# Shaping a minibinder for a DUF4402 domain-containing protein

A glutamate sits among the strands of this site, with leucines and threonines nearby and further acidic residues across the surface. It belongs to the target, a DUF4402 domain-containing protein from Alphaproteobacteria. Every structure and outcome here reflects a computed picture of the interface, and none comes from an experiment.

Target sequence: MTIFSTMRRAGIPVLACLLALPALADEPGGLVTGSFGDQPLELTVAPELSGATIIGNYADASLLASQMEGDQGPVNLELTINGELPAPGEMALTITFARDMGRNWTGDQDSLTLTLEEFTPGDGIVALKGTLTGQVSGGPSSETRPVTFSFDTRLEELD

Starting 65-residue minibinder: MSEPDREPLKRLEHRNEKFAELVAASGELGAAALNVSIRLEGKWRPVVLYATLTEDGVTSRIEIQ

Modelled complex:
């Protein structure tokens, strides 16, 4: 009985880029959909890397979402929102294309307009829904790109 | 000292710990990075979260730019 040489593998390293289990309505998760320039994106919230805090009427939310499959490889989107409800005035967006040397595209309230439809705490969750449109800049030549995103997400309420 | 000015850094450290945990759970050896933003002293600061998984475990660090 030869135990260790089970096979000369053709052997494929397992690349499990699966599995966002779909969140139930009362769990953290959600989608961010939209476009970066002409490129459509559909990103799934990473619940463990997202969250929101509300102190009085001041909101502080961080939303991270990823698209793991696509022609451009993995894409990360991170949105941070700060300010007083119902219309927080400060935000920053970072979009990173992992296969392009960690390429970053960024924008803030000077180039982006945030329209919140929902920012509602309850039962340890913050429902965060809205749209974001405007311009980001970055890439190898400090270029600009138009962006439009809709998000319908549920974030863990953090203390 | 200003205690409210330290809360974003504490949350960033927590986020990096969660990032390191996800990298370790993936089982994929190598380095990973995550670009985020943090609001400090009225300014947006770019941040890179780093995590590296080797056969000896995961290490991580935060770079505020």
């Amino acid at each position: 009985m030869t135990i260790f040489s089970t096979m000369r593998r053709a052997g494929i390293p397992v690349l499990a880029c699966l599995l966002a289990l779909p969140a139930l309505a009362d769990e953290p998760g959600g989608l961010v959909t939209g476009s970066f320039g002409d490129q459509p994106l559909e990103l799934t919230v990473a619940p463990e890397l997202s969250g929101a805090t509300i102190i009085g009427n001041y909101a502080d939310a961080s939303l991270l979402a990823s698209q793991m499959e696509g022609d451009q490889g993995p894409v990360n989107l991170e949105l941070t929102i700060n300010g007083e409800l119902p219309a927080p005035g400060e935000m920053a967006l970072t979009i990173t294309f992992a296969r392009d040397m960690g390429r970053n595209w960024t924008g803030d309230q000077d180039s982006l307009t945030l329209t919140l439809e929902e920012f509602t705490p309850g039962d340890g969750i913050v429902a965060l829904k809205g749209t974001l449109t405007g311009q980001v800049s970055g890439g190898p030549s400090s270029e600009t790109r138009p962006v439009t995103f809709s998000f319908d997400t549920r974030l863990e309420e953090l203390d | 000292m200003s205690e409210p000015d330290r809360e974003p850094l504490k949350r960033l450290e927590h986020r990096n710990e969660k990032f390191a945990e996800l990298v370790a759970a993936s089982g994929e050896l190598g380095a990973a990075a995550l670009n985020v933003s943090i609001r400090l002293e009225g300014k947006w600061r770019p941040v890179v979260l780093y995590a590296t998984l080797t056969e000896d475990g995961v290490t991580s660090r935060i770079e505020i730019q």

That glutamate is target Glu78, and the binder meets the site with its first helix and two strands. All mutations are in the binder. Each mutant is made from and compared with the template, the best design so far, which changes only where stated.

## Mutant 1

What does p.Glu28Ile do in a binder loop?

Prediction: It gives a poorer predicted binder. The pose moves, but neither side chain holds a lasting target contact, so the contacts leave the loss unexplained.

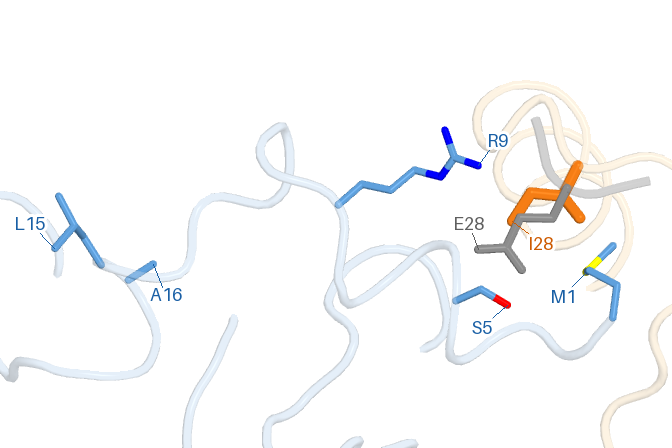
Mutation p.Glu28Ile, old side chain gray and new orange, with target Arg9 and Leu15 in blue. Dashes in these pictures mark polar contacts in a single prediction; the text counts only contacts that most of the models share.

## Mutant 2

How does p.Gly30Arg + p.Asn35Pro + p.Leu53Gly fare?

Prediction: This is a far poorer predicted binder. On the first strand, binder Asn35 hydrogen-bonds to target Thr96 and Asn104, whereas proline merely rests against them. The other two positions make no stable contact, though proline and glycine may both destabilize the binder's strands.

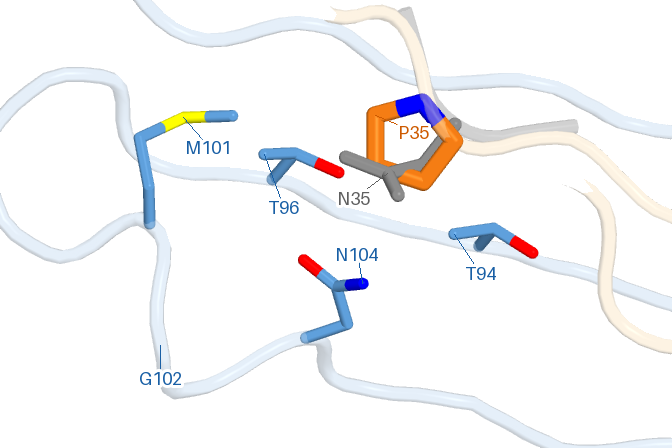
Mutation p.Asn35Pro with target Thr96, Met101 and Asn104.

## Mutant 3

What follows from p.Arg11Thr + p.Leu34Tyr + p.Asn35His?

Prediction: A much poorer predicted binder results, with no reliable placement. In the template, Arg11 forms a salt bridge with target Asp60, Leu34 touches target Leu64 and Asn76, and Asn35 supplies hydrogen bonds. Disturbing any of these could be responsible.

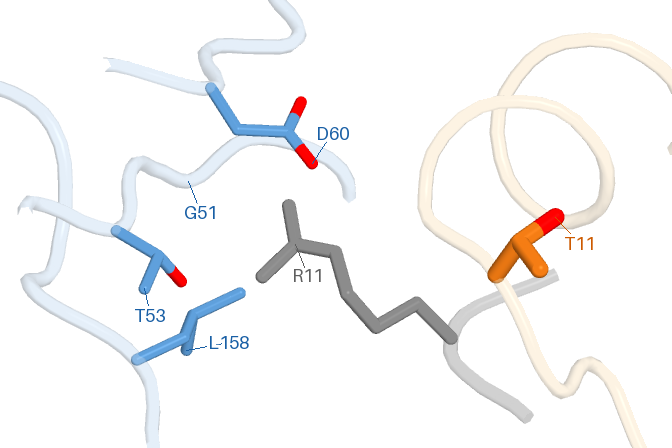
Mutation p.Arg11Thr with target Thr53 and Asp60.

## Mutant 4

What about p.Arg15Leu + p.Phe19Tyr + p.Leu34Ile?

Prediction: The mutant is a far poorer predicted binder, and its pose is uncertain. Binder Arg15 reaches from the helix to pair with target Glu78 and hydrogen-bond to the target's Leu49 backbone. Leucine's side chain can do neither, although the two accompanying mutations also alter interface residues.

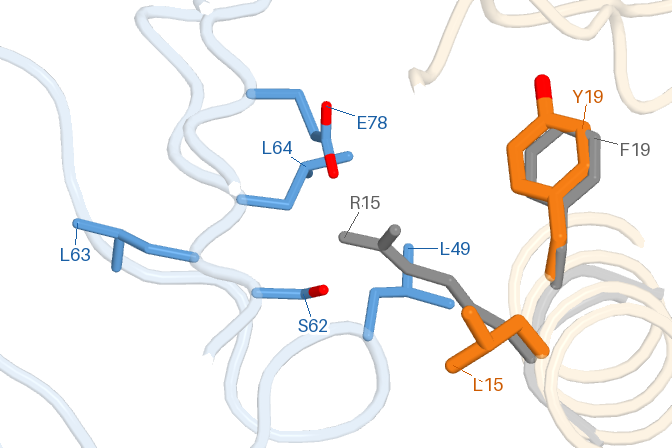
Mutations p.Arg15Leu + p.Phe19Tyr, overlaid on the template's pose, with target Leu49 and Glu78.

## Mutant 5

How does the first strand take p.Ala31Glu + p.Asn35Phe?

Prediction: The pair makes a better predicted binder, which becomes the template. Binder Phe35 trades hydrogen bonds for packing against target Leu15, Thr96, Met101 and Asn104, a patch whose nonpolar groups plausibly suit a ring. In the shifted pose, previously unengaged position 31 touches target Pro13 and bonds backbone to backbone with target Val14. Either mutation could supply the gain.

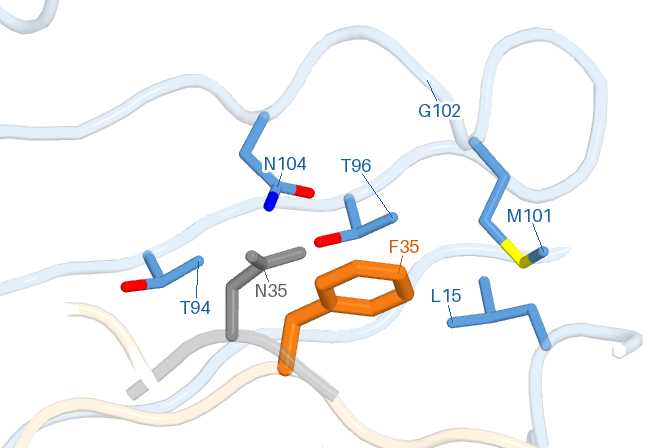
Mutation p.Asn35Phe with target Leu15, Thr96, Met101 and Asn104.

## Mutant 6

What does neighboring p.Leu34Met change?

Prediction: It yields a far poorer predicted binder. Methionine keeps leucine's contact with target Leu64 and adds target Leu49, while binder Ser37 gains a backbone hydrogen bond to target Thr80 as the pose moves. These additions do not explain the drop.

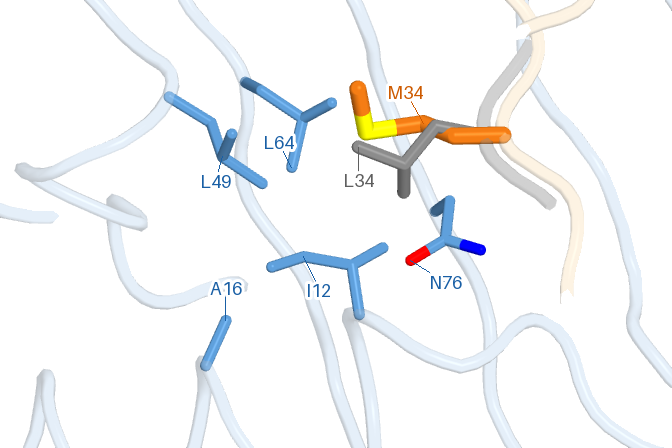
Mutation p.Leu34Met with target Leu49 and Leu64.

## Mutant 7

Does reversing a helix charge with p.Glu7Lys matter?

Prediction: Predicted binding is about the same. Glutamate has no regular partner, while lysine touches target Ile55 and hydrogen-bonds to the target's Asp159 backbone, without evident benefit.

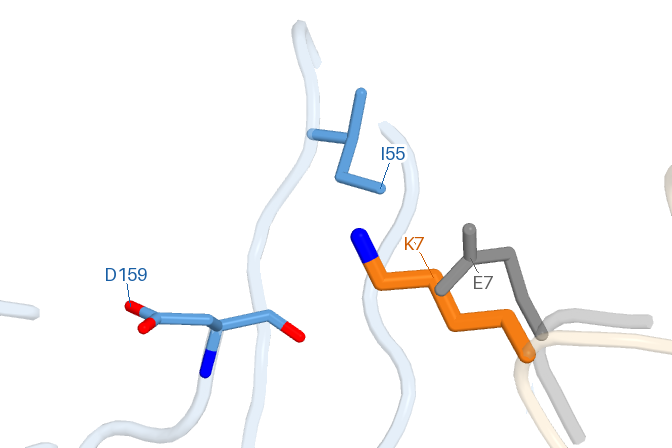
Mutation p.Glu7Lys with target Ile55 and Asp159.

## Mutant 8

What happens with p.Arg11Lys, one turn along the helix?

Prediction: This is a better predicted binder and the new template. Lysine retains the salt bridge to target Asp60 and contact with target Leu158, exchanging arginine's bonds to the target backbone for one to target Ser62. The slimmer cation may let the helix settle differently: binder Glu7, His14 and Arg15 gain contacts, although binder Arg39 loses its salt bridge to target Glu90.

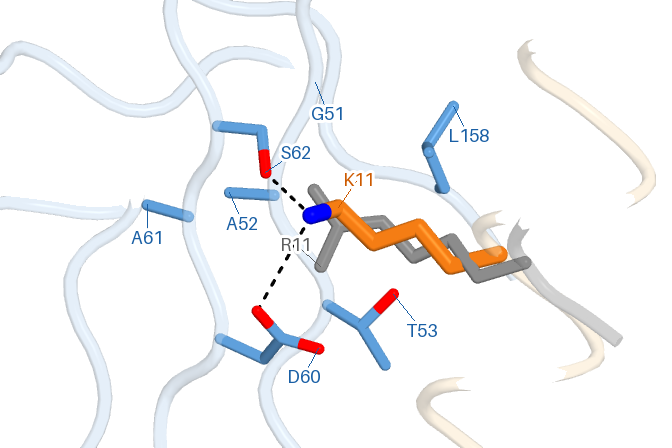
Mutation p.Arg11Lys with target Asp60, Ser62 and Leu158.

## Mutant 9

What does p.Pro4Ile do at the start of the helix?

Prediction: It gives a comparable predicted binder. Isoleucine reaches target Ile55 and Tyr58, which proline does not. The pose also shifts and binder Ser37 loses its hydrogen bond to target Thr94, perhaps offsetting the new packing.

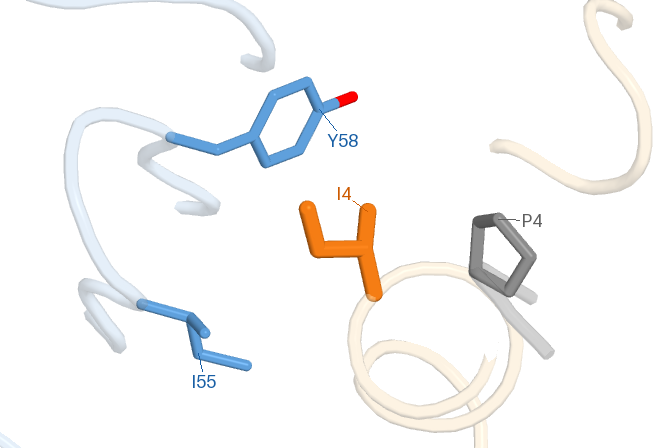
Mutation p.Pro4Ile with target Ile55 and Tyr58.

## Mutant 10

How does p.Ala32Ser + p.Ser37Asn compare?

Prediction: It is neither a clearly better nor a poorer predicted binder. Like serine, binder Asn37 bonds to target Thr94 and, through its backbone, to target Glu78. It adds another bond to that glutamate and touches target Ala92. Binder position 32 stays unengaged.

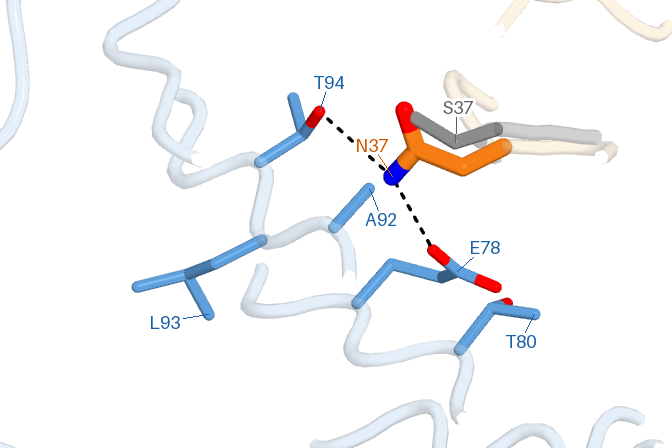
Mutation p.Ser37Asn with target Glu78, Ala92 and Thr94.

## Mutant 11

What comes of p.Phe35Ser + p.Ser37Leu + p.Arg39Lys?

Prediction: The result is a far poorer predicted binder that cannot be placed with confidence. The strand gives up its aromatic ring, the hydroxyl facing target Thr94, and the arginine lying against target Asn82 and Glu90. Their separate costs are unknown.

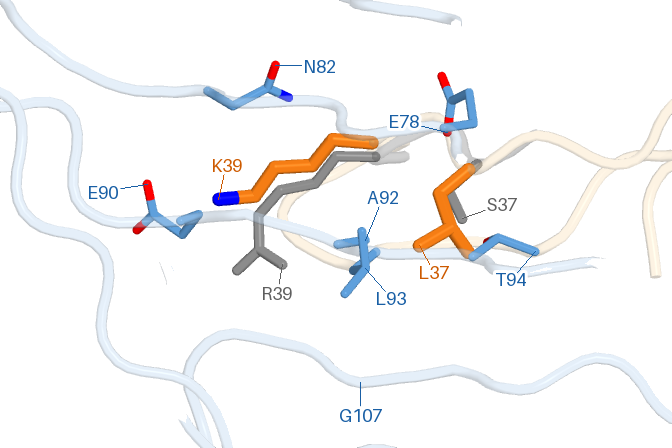
Mutations p.Ser37Leu + p.Arg39Lys, overlaid on the template's pose, with target Glu90 and Thr94.

## Mutant 12

Where does p.Arg15Met + p.Ala32Val + p.Arg39Phe lead?

Prediction: It leads to a much poorer predicted binder with no dependable pose. Both arginines face acidic target residues, Glu78 and Glu90, which probably suit hydrophobic replacements badly. Binder Ala32 has no regular contact to lose.

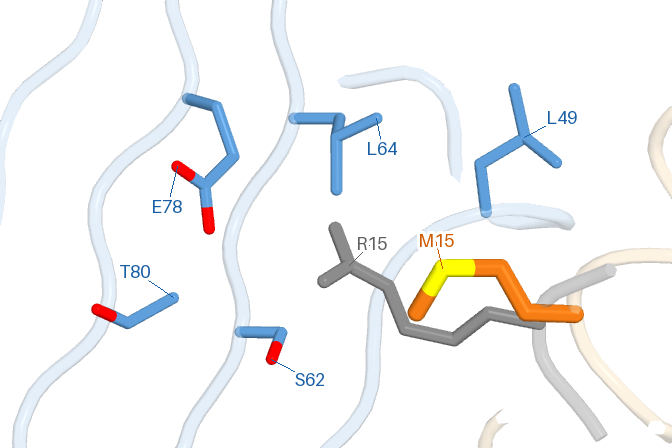
Mutation p.Arg15Met with target Leu49, Ser62 and Glu78.

## Mutant 13

What is the effect of p.Arg15Glu + p.Val36Leu?

Prediction: A far poorer predicted binder emerges, its placement unresolved. Both original residues touch target Glu78. Glutamate would turn a salt bridge into repulsion, and the larger leucine might crowd the same spot.

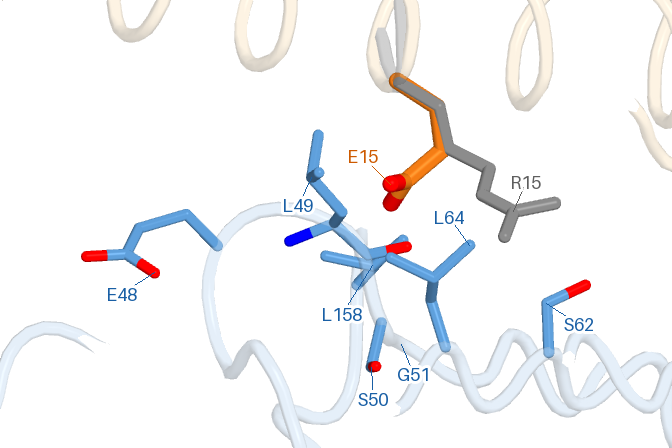
Mutation p.Arg15Glu, overlaid on the template's pose, with target Leu49 and Ser62.

## Mutant 14

How does the helix respond to p.Phe19Leu?

Prediction: The mutant is a poorer predicted binder. Phenylalanine rests on target Leu49, which the smaller leucine only grazes. The binder shifts, regaining its salt bridge to target Glu90 but losing Lys11's contacts with target Ser62 and Leu158. The ring may help position the helix.

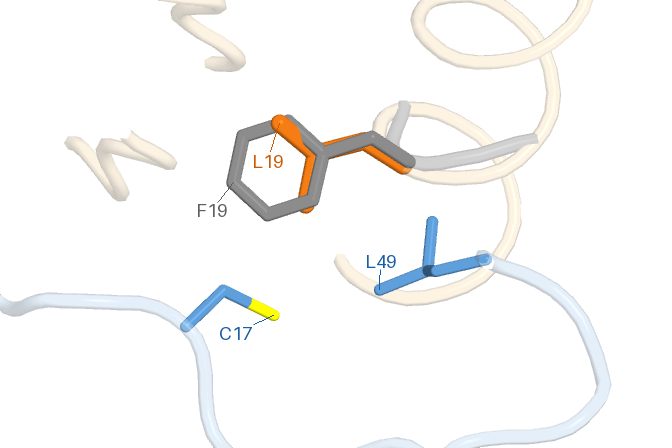
Mutation p.Phe19Leu, the template overlaid on the new pose, with target Cys17 and Leu49.

## Mutant 15

What does the combination p.Pro4Ile + p.Glu7Lys do?

Prediction: Predicted binding is essentially unchanged. Binder Ile4 gains contact with target Tyr58, and Lys7 touches target Thr53 as well as Ile55. Packing against target Asp60 by Lys11, and against target Leu49 by Phe19, disappears, possibly cancelling the gains.

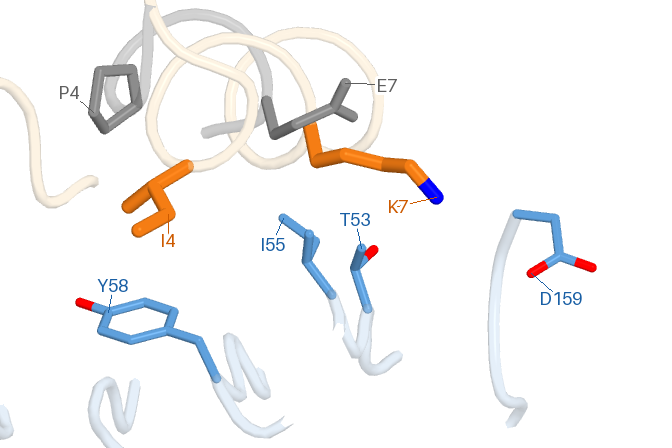
Mutations p.Pro4Ile + p.Glu7Lys with target Thr53, Ile55 and Tyr58.

## Mutant 16

How does p.Pro4Ile + p.Pro8Lys + p.Glu28Ile fare?

Prediction: It is a better predicted binder, and all three mutations enter the template. Binder Pro8 only brushes target Asp60, whereas Lys8 lies against target Asp60 and Tyr58 and hydrogen-bonds to target Tyr58 and Asn82. Binder Ile4 covers target Ile55 and Tyr58, while position 28 still lacks a partner. Alone, p.Pro4Ile is neutral and p.Glu28Ile is unfavorable on an earlier template, so lysine is a plausible contributor, but no mutant isolates it.

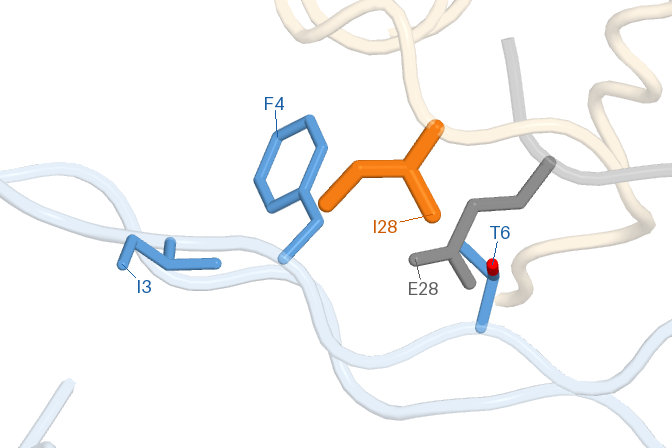
Mutation p.Glu28Ile with target Ile3, Phe4 and Thr6.

## Mutant 17

What about p.Leu22Ile + p.Ala32Val?

Prediction: Mutant and template are similar predicted binders. On the helix, Ile22 preserves contact with target Leu49 and adds target Leu18, so either hydrophobic side chain seems acceptable. Binder Val32 just skims target Ile3.

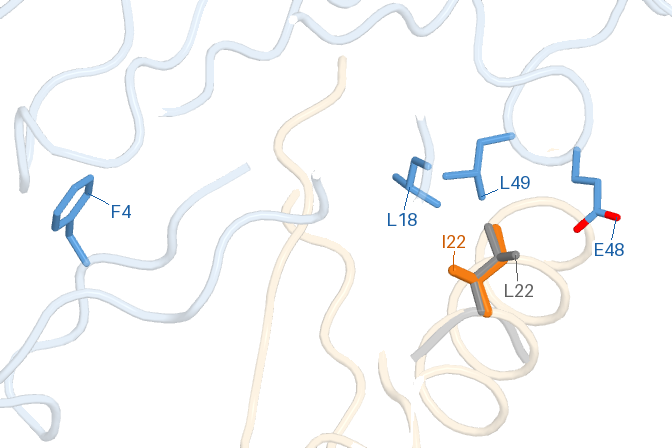
Mutation p.Leu22Ile with target Leu18 and Leu49.

## Mutant 18

Does removing a methyl group with p.Ala32Gly matter?

Prediction: Predicted binding stays roughly level. Neither residue engages the target consistently, although the pose moves and hydrogen bonds to target Gly51 and Thr94 lapse.

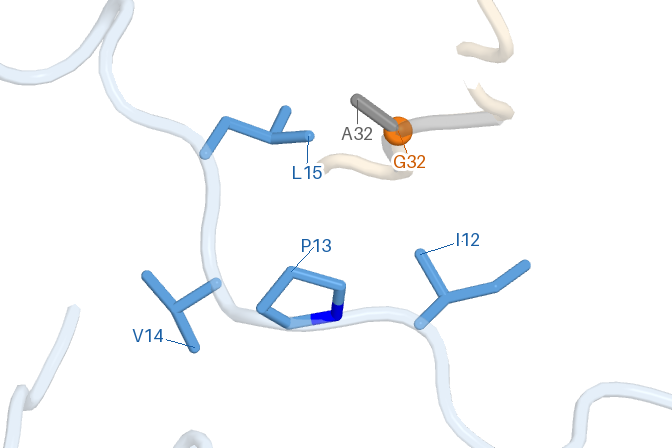
Mutation p.Ala32Gly with target Pro13 and Val14.

## What does this target want from a binder?

The best design is mutant 16, a far better predicted binder than the start, with a confidently modelled interface. It carries p.Pro4Ile + p.Pro8Lys + p.Arg11Lys + p.Glu28Ile + p.Ala31Glu + p.Asn35Phe.

Final sequence: MSEIDREKLKKLEHRNEKFAELVAASGILGEAALFVSIRLEGKWRPVVLYATLTEDGVTSRIEIQ

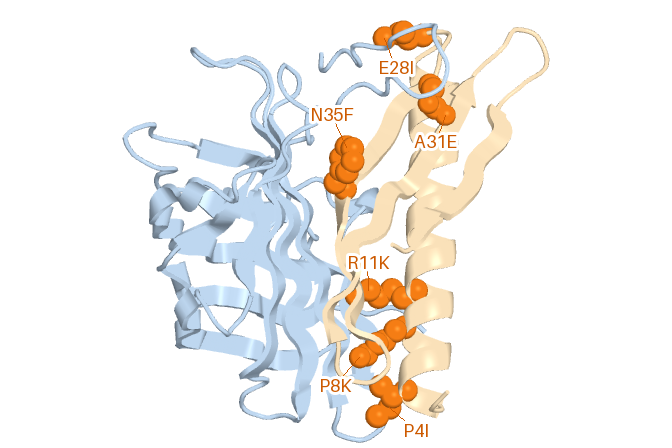
The final complex, target pale blue and binder pale orange, with side chains that differ from the start as orange spheres.

The predictions favor a helix that offers positive charges to the acidic site: Lys8 and Lys11 by target Asp60, and Arg15 at target Glu78. Hydrophobic residues flank them, with Ile4 on target Ile55 and Tyr58, and leucine or isoleucine at position 22 on target Leu49. Binder position 19 prefers phenylalanine to leucine, even though its direct contact is absent from the final model.

On the binder's strands, they favor Leu34 against target Leu64, aromatic Phe35 by target Met101, and a small polar residue at 37 whose backbone bonds to target Glu78. Binder Arg39 and Trp44 cover the region around target Glu90, though the tryptophan is never varied.

The predictions argue against methionine at binder position 34. They also disfavor replacing Arg15 or putting proline or serine at 35, although those changes appear only alongside others. Extra contacts alone do not reliably make a better predicted binder.